User: The target is Enhancer of rudimentary homolog: MSHTILLVQPTKRPEGRTYTDYESVNGCMEGVCKLYEEHWKRMNPNSPSITYNISQLCDFIDDVADLSCFVYQADTQTYQPYNKDWIKEKIDMLLC
The starting design is an 87-residue minibinder: SNWDFDYFYHKRYLVLIIYIWSDEEDLTLTFAVPFDPNRPTEATVVDVNGRILTVYAYLDGDDVYLFVYSEDKDLEFEFLFDLNGRR

Folding the sequences together gives this model.
Amino acid sequence: MSHTILLVQPTKRPEGRTYTDYESVNGCMEGVCKLYEEHWKRMNPNSPSITYNISQLCDFIDDVADLSCFVYQADTQTYQPYNKDWIKEKIDMLLC
Amino acid sequence: SNWDFDYFYHKRYLVLIIYIWSDEEDLTLTFAVPFDPNRPTEATVVDVNGRILTVYAYLDGDDVYLFVYSEDKDLEFEFLFDLNGRR
Repeated sequence: MSHTILLVQPTKRPEGRTYTDYESVNGCMEGVCKLYEEHWKRMNPNSPSITYNISQLCDFIDDVADLSCFVYQADTQTYQPYNKDWIKEKIDMLLC
Repeated sequence: SNWDFDYFYHKRYLVLIIYIWSDEEDLTLTFAVPFDPNRPTEATVVDVNGRILTVYAYLDGDDVYLFVYSEDKDLEFEFLFDLNGRR
């Protein structure tokens, strides 16, 4: 289990930056999926269920101004940063 | 160049998240560095885009002095900020 910090900046405005803790990388990736699901619900408020594919999720990630995570590395006792491309890859692996 | 700076200190895990950017230079640096207020920090870190940085940080009074250098010294930053959670 690697403590993971997710940085989200939805728009170019830096005052919108948030940092959220997760107990694991997989927990963090599920958190990213939930961010998209909340966005989807706002765009589709009358839909009874959520249906989307990996391509729609990746487009959402690409449109966020900044999305990064910092994963604790026990061997070095440091946090390794990962960008949008890495996050997309990990979510794809999680969903498959 | 016109550079901006923001930080987040996670006191439970003793980690500083640093965000440095310039719209003029079209460049952003985002990285994490361990920071214990009771001792100076010297660390080599990597930002989200793979740039290697050397970071020095120490607390003097209520202020953190932060120094950031790129591997080839083409980027050098000195920042001063209050550790108590202002941006």
How does it sit?

Advisor: It lays a β-sheet against the target's strands. Binder I17, T30, A32 and V48 gather around target F70, and binder V15 rests on target Y79. Binder F8 and I17 meet target Y19, while binder H10 hydrogen-bonds to target D21. All structures and outcomes here are predictions, with no affinity measurements behind them.

User: What does the binder mutation T to S at position 30 do?

Advisor: T30, in the third strand, lies against target F70. The mutant is predicted to improve binding and becomes the parent sequence. Serine only grazes target L7, S68, F70 and P81, but binder I17 gains target I5, binder Y19 gains target L7, and binder D6 hydrogen-bonds to target Y19. Removing a methyl group may let the sheets settle closer.

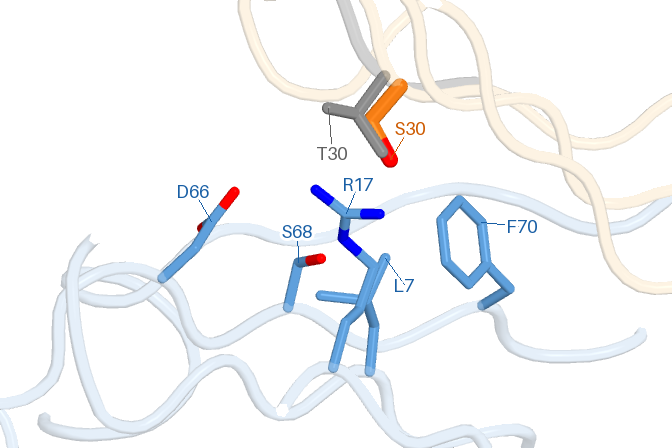
T to S at position 30 near target L7, S68 and F70, with the old side chain gray, the new one orange and target residues blue. The close-ups each come from a single predicted structure, whose polar contacts are dashed; the text follows the consensus of the predictions, so the two can differ.

User: And V to Y at position 15?

Advisor: V15, in the second strand, contacts target Y79. The modelled interface deteriorates sharply. Tyrosine keeps that contact and hydrogen-bonds to the backbone of target Q77, but binder F8 leaves target Y19 and binder D6 loses its links to target R17 and Y19. The large ring probably pushes the first strand out of position.

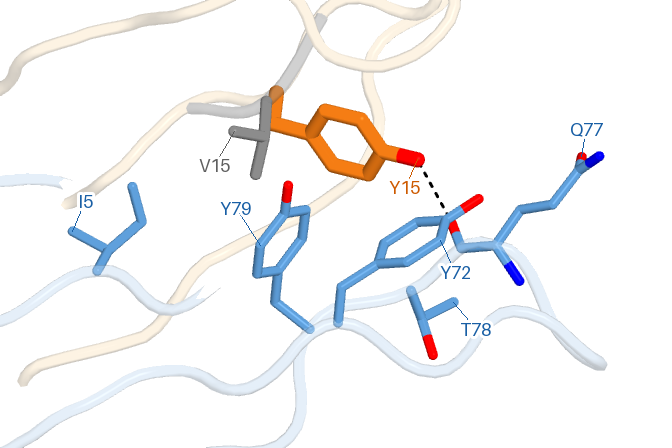
V to Y at position 15, with target I5, Q77 and Y79.

User: What about V to A at position 48?

Advisor: This loop valine covers target F70 and P81. The mutation is predicted to destabilize the complex. Alanine merely brushes target S68, P81 and N83, and although binder V46 moves onto P81, the hydrophobic patch is probably less well covered.

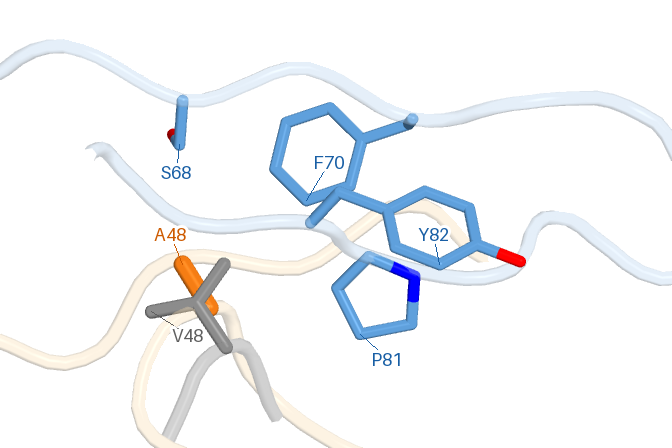
V to A at position 48, beside target F70 and P81.

User: How does S to F at position 30 fare?

Advisor: The parent's serine lightly touches target L7, S68, F70 and P81. This mutant is much less likely to bind, by the model, and has no reliable placement on the target. Since serine also outdoes threonine, the site probably has little room.

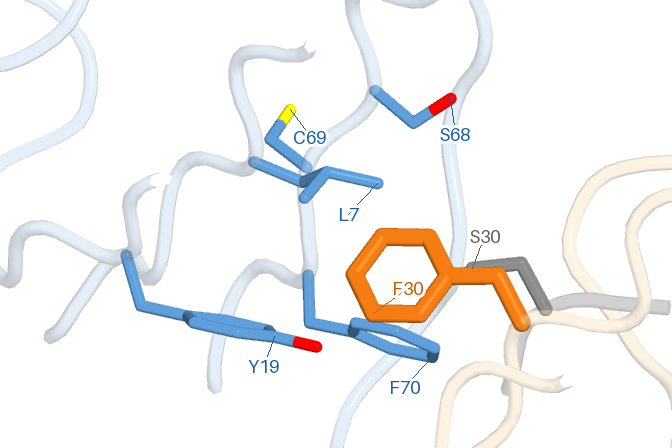
S to F at position 30, with target L7, S68 and F70.

User: What happens with N to L at position 49?

Advisor: N49 sits in a loop, just reaching target N83. The mutation is predicted to impair binding. Leucine finds no consistent partner, and the bond from binder D6 to target Y19 disappears. Asparagine may suit the loop's shape or exposure better, though the contacts say little.

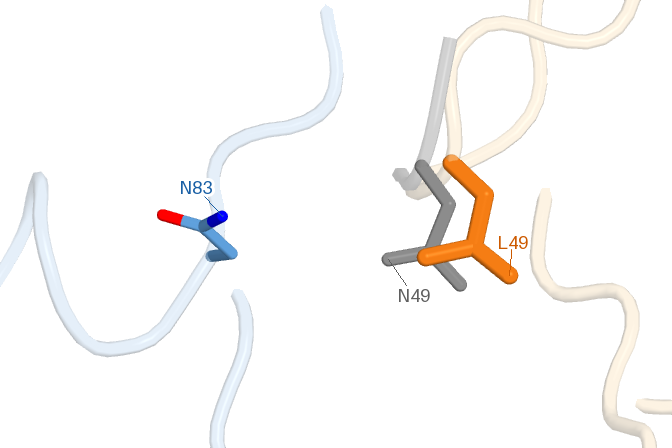
N to L at position 49, near target N83.

User: And D to S at position 47?

Advisor: D47, in the fourth strand, has only a glancing contact with target P81. Serine is predicted to destabilize the complex severely, and no dependable binding pose emerges. So faint a contact cannot explain that; aspartate may instead support the binder's neighboring loop.

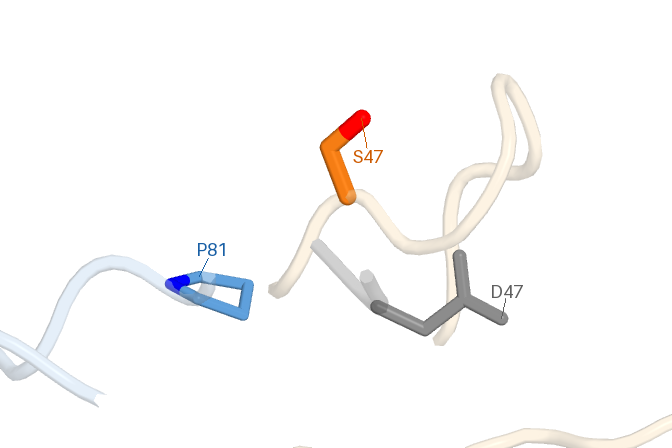
D to S at position 47 near target P81, with the mutant laid onto the parent's pose.

User: What does I to W at position 17 do?

Advisor: I17, in the second strand, nestles among target I5, Y19 and F70. The modelled interface deteriorates greatly. Tryptophan retains only F70, and binder Y19 loses contact with target D66. The indole is probably too bulky to fit between the sheets.

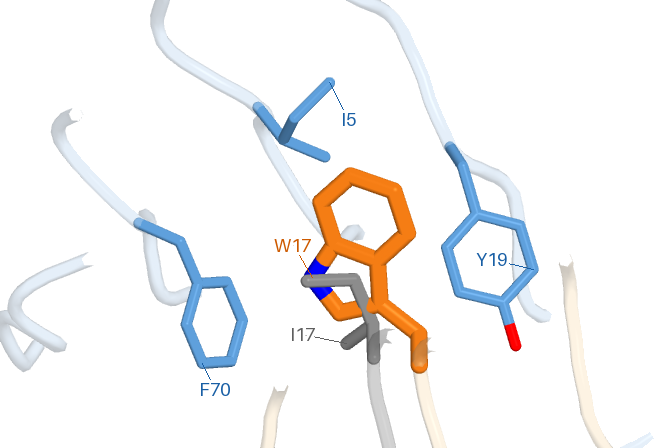
I to W at position 17, among target I5, Y19 and F70.

User: How about F to L at position 8?

Advisor: F8, in the first strand, leans on target Y19. By the model, the mutant is less likely to bind. Leucine still reaches that tyrosine, but binder D6 no longer bonds to it. A flat aromatic ring may match this surface better than a branched chain.

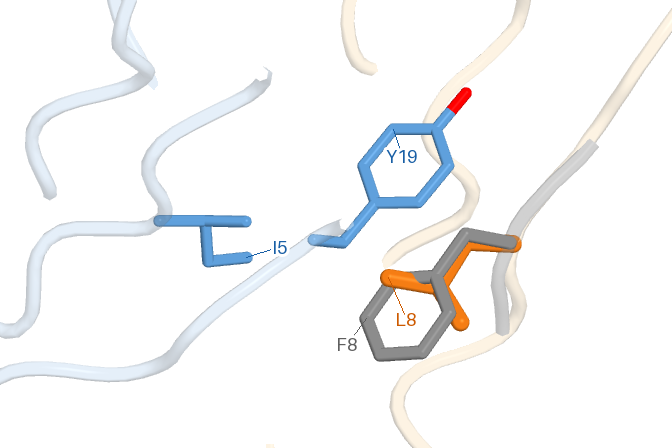
F to L at position 8, with target I5 and Y19.

User: And D to E at position 47?

Advisor: The parent's aspartate just skims target P81. Glutamate is predicted to impair binding badly. Its backbone hydrogen-bonds to target Q80, and binder Y19 bonds to target Q9, while the bond from binder D6 to target Y19 goes. The contacts don't explain the size of the loss. With serine also poor, both aspartate's short reach and its charge may matter.

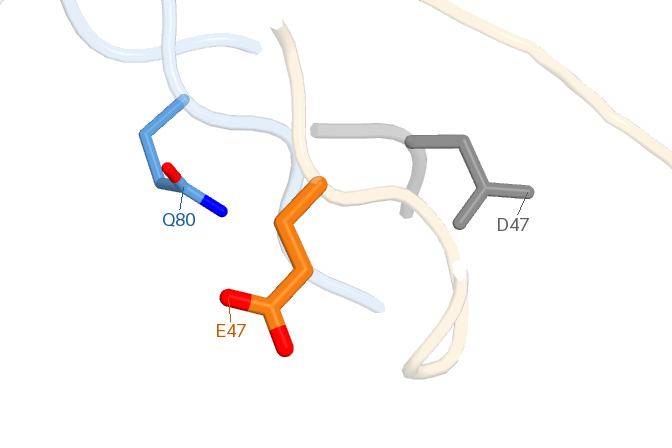
D to E at position 47 near target Q80, with the parent binder laid onto the mutant's pose.

User: What comes of V to Y at position 48?

Advisor: The parent still has valine against target F70 and P81. Here the modelled interface deteriorates. Tyrosine hydrogen-bonds to target D66 and touches S68 and P81, but gives up F70. Alanine also loses F70, suggesting that a medium-sized hydrophobic side chain fits best.

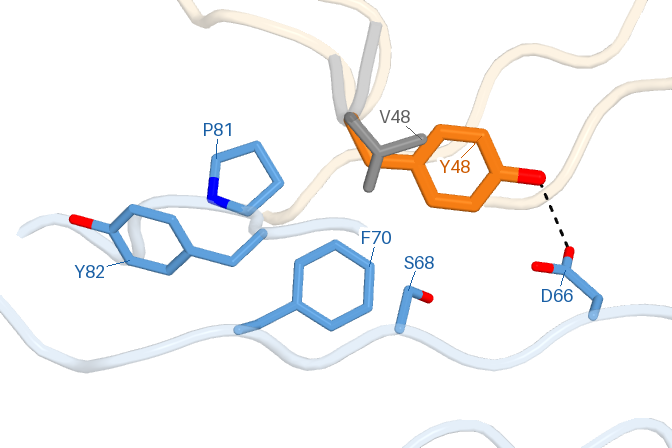
V to Y at position 48, with target D66, S68, F70 and P81.

User: What about F to L at position 31?

Advisor: F31, in the third strand, makes only marginal contact with target F70. The mutation is predicted to destabilize the complex. Leucine's contact is equally marginal, so the interface offers no explanation. Strand side chains alternate sides, so the ring may support the binder's own core.

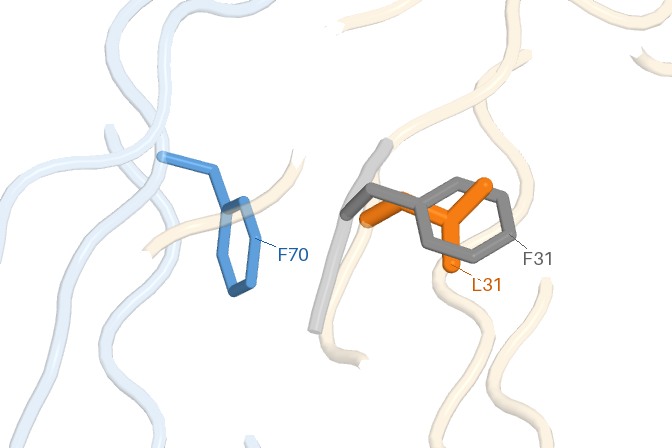
F to L at position 31, near target F70.

User: And A to D at position 32?

Advisor: A32, in the same strand, sits against target F70 and Y79. The mutant is far less likely to bind, by the model, and its position on the target is uncertain. Burying a carboxylate against two aromatic rings probably costs too much lost hydration.

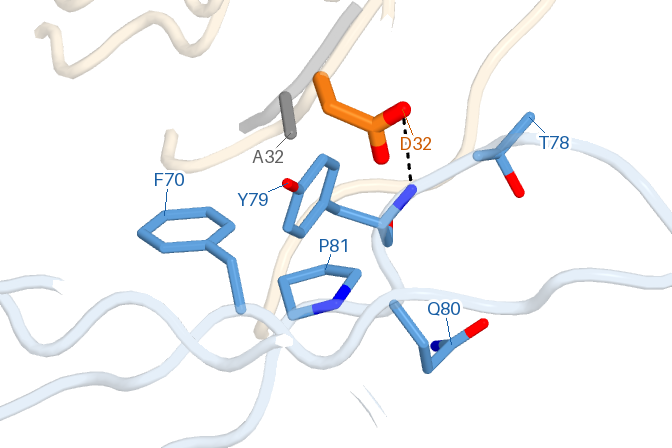
A to D at position 32, with target F70 and Y79.

User: How does V to Q at position 46 turn out?

Advisor: V46, in the fourth strand, grazes target P81. Predicted binding is essentially unchanged, so the parent sequence stays, with S30 its only mutation. Glutamine hydrogen-bonds to target Q80, but an exposed bond may gain little over bonding to water.

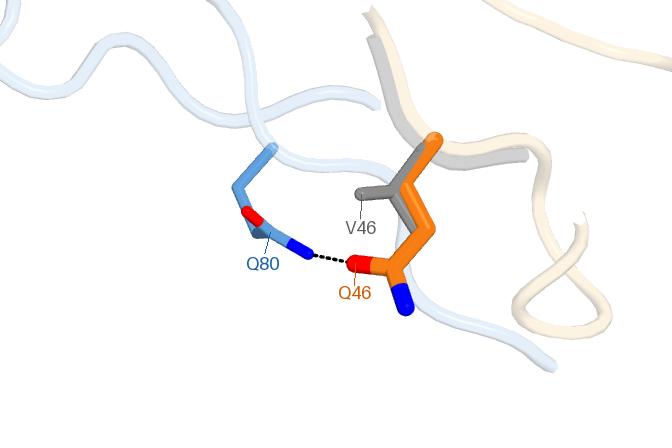
V to Q at position 46, beside target Q80.

User: What does H to N at position 10 do?

Advisor: In the parent, this first-strand histidine rests on target D21 without the starting design's hydrogen bond. The mutation is predicted to stabilize the complex, and it joins S30 in the parent sequence. Asparagine hydrogen-bonds to D21, binder R12 forms a salt bridge with target E23, and binder V15 and P34 gain target I5 and Y79, respectively. The compact amide probably allows a better fit along this edge, outweighing lost contacts from binder D6, I17 and Y19 to target Y19, F70 and D66, respectively.

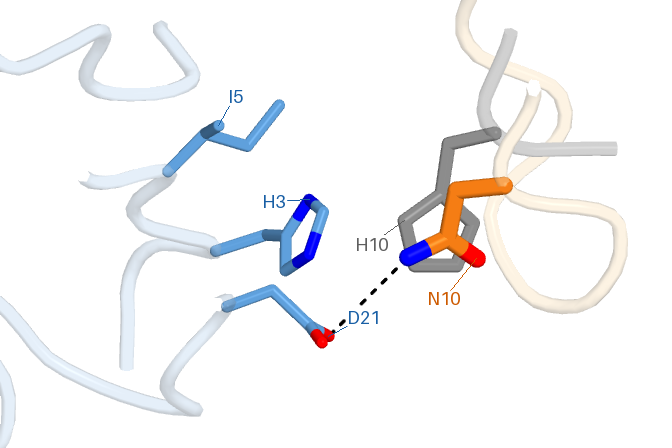
H to N at position 10, with target H3, I5 and D21.

User: And N to S at position 10?

Advisor: N10 donates that hydrogen bond to target D21. Serine is predicted to impair binding. It scarcely reaches D21, probably being too short, and the gains and losses that came with asparagine reverse. The bond from binder D6 to target Y19 thus returns in a poorer mutant, so it is an unreliable guide.

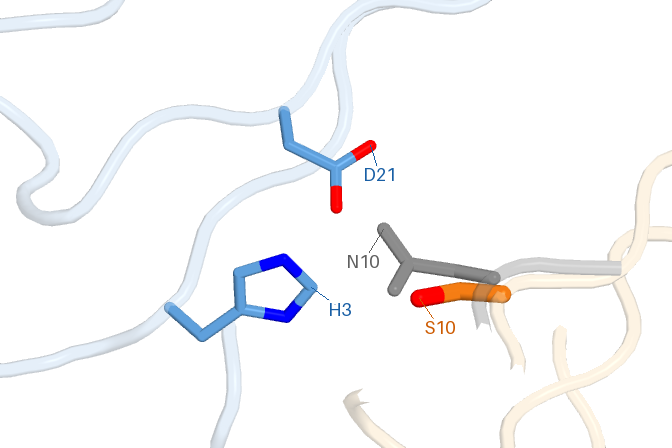
N to S at position 10, with target H3 and D21.

User: What about I to A at position 17?

Advisor: In the current parent, I17 touches target I5 and Y19. The modelled interface improves, and alanine is carried forward. It keeps only target Y19, but binder F8 now reaches target I5 and D21, and binder V48 replaces V46 against target P81. Given tryptophan's poor showing, less bulk here probably lets the neighbors close in.

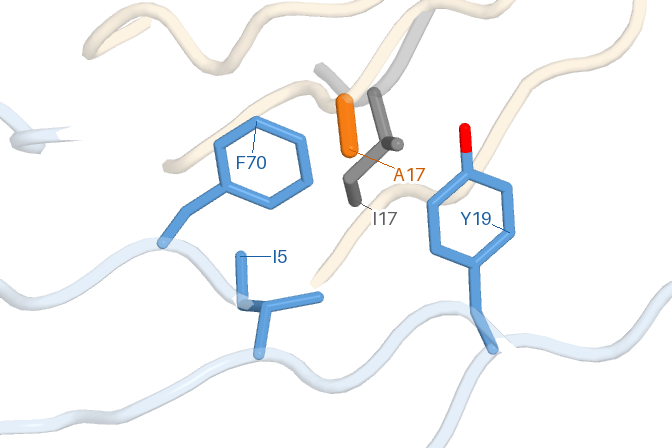
I to A at position 17, with target I5, Y19 and F70.

User: Which design is best overall?

Advisor: The one combining S30, N10 and A17, which has a confidently modelled interface and is predicted to bind far better than the start.
Its sequence is: SNWDFDYFYNKRYLVLAIYIWSDEEDLTLSFAVPFDPNRPTEATVVDVNGRILTVYAYLDGDDVYLFVYSEDKDLEFEFLFDLNGRR

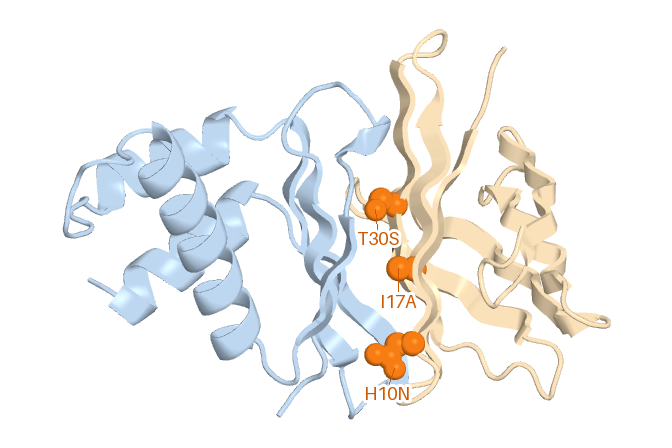
The final complex, with the target pale blue, the binder pale orange and side chains that differ from the start as orange spheres.

User: So what does this target want from a binder?

Advisor: The predictions favor a close-fitting sheet with small side chains at binder positions 17 and 30. Around them, they favor aromatic F8 over target I5 and Y19, compact V15 on target I5 and Y79, and A32 and V48 covering target F70, Y79 and P81. At the polar edge, they favor an amide at binder position 10 for target D21. The final model also pairs binder D6 and R12 with target R17 and E23, and binder Y19 and W21 with target D66 and P14, respectively, though no mutation tests these positions.

Binder F31, D47 and N49 appear worth keeping despite their sparse contacts. The predictions disfavor bulky rings at binder positions 15, 17, 30 and 48, a negative charge at 32, and trading hydrophobic fit for a new hydrogen bond.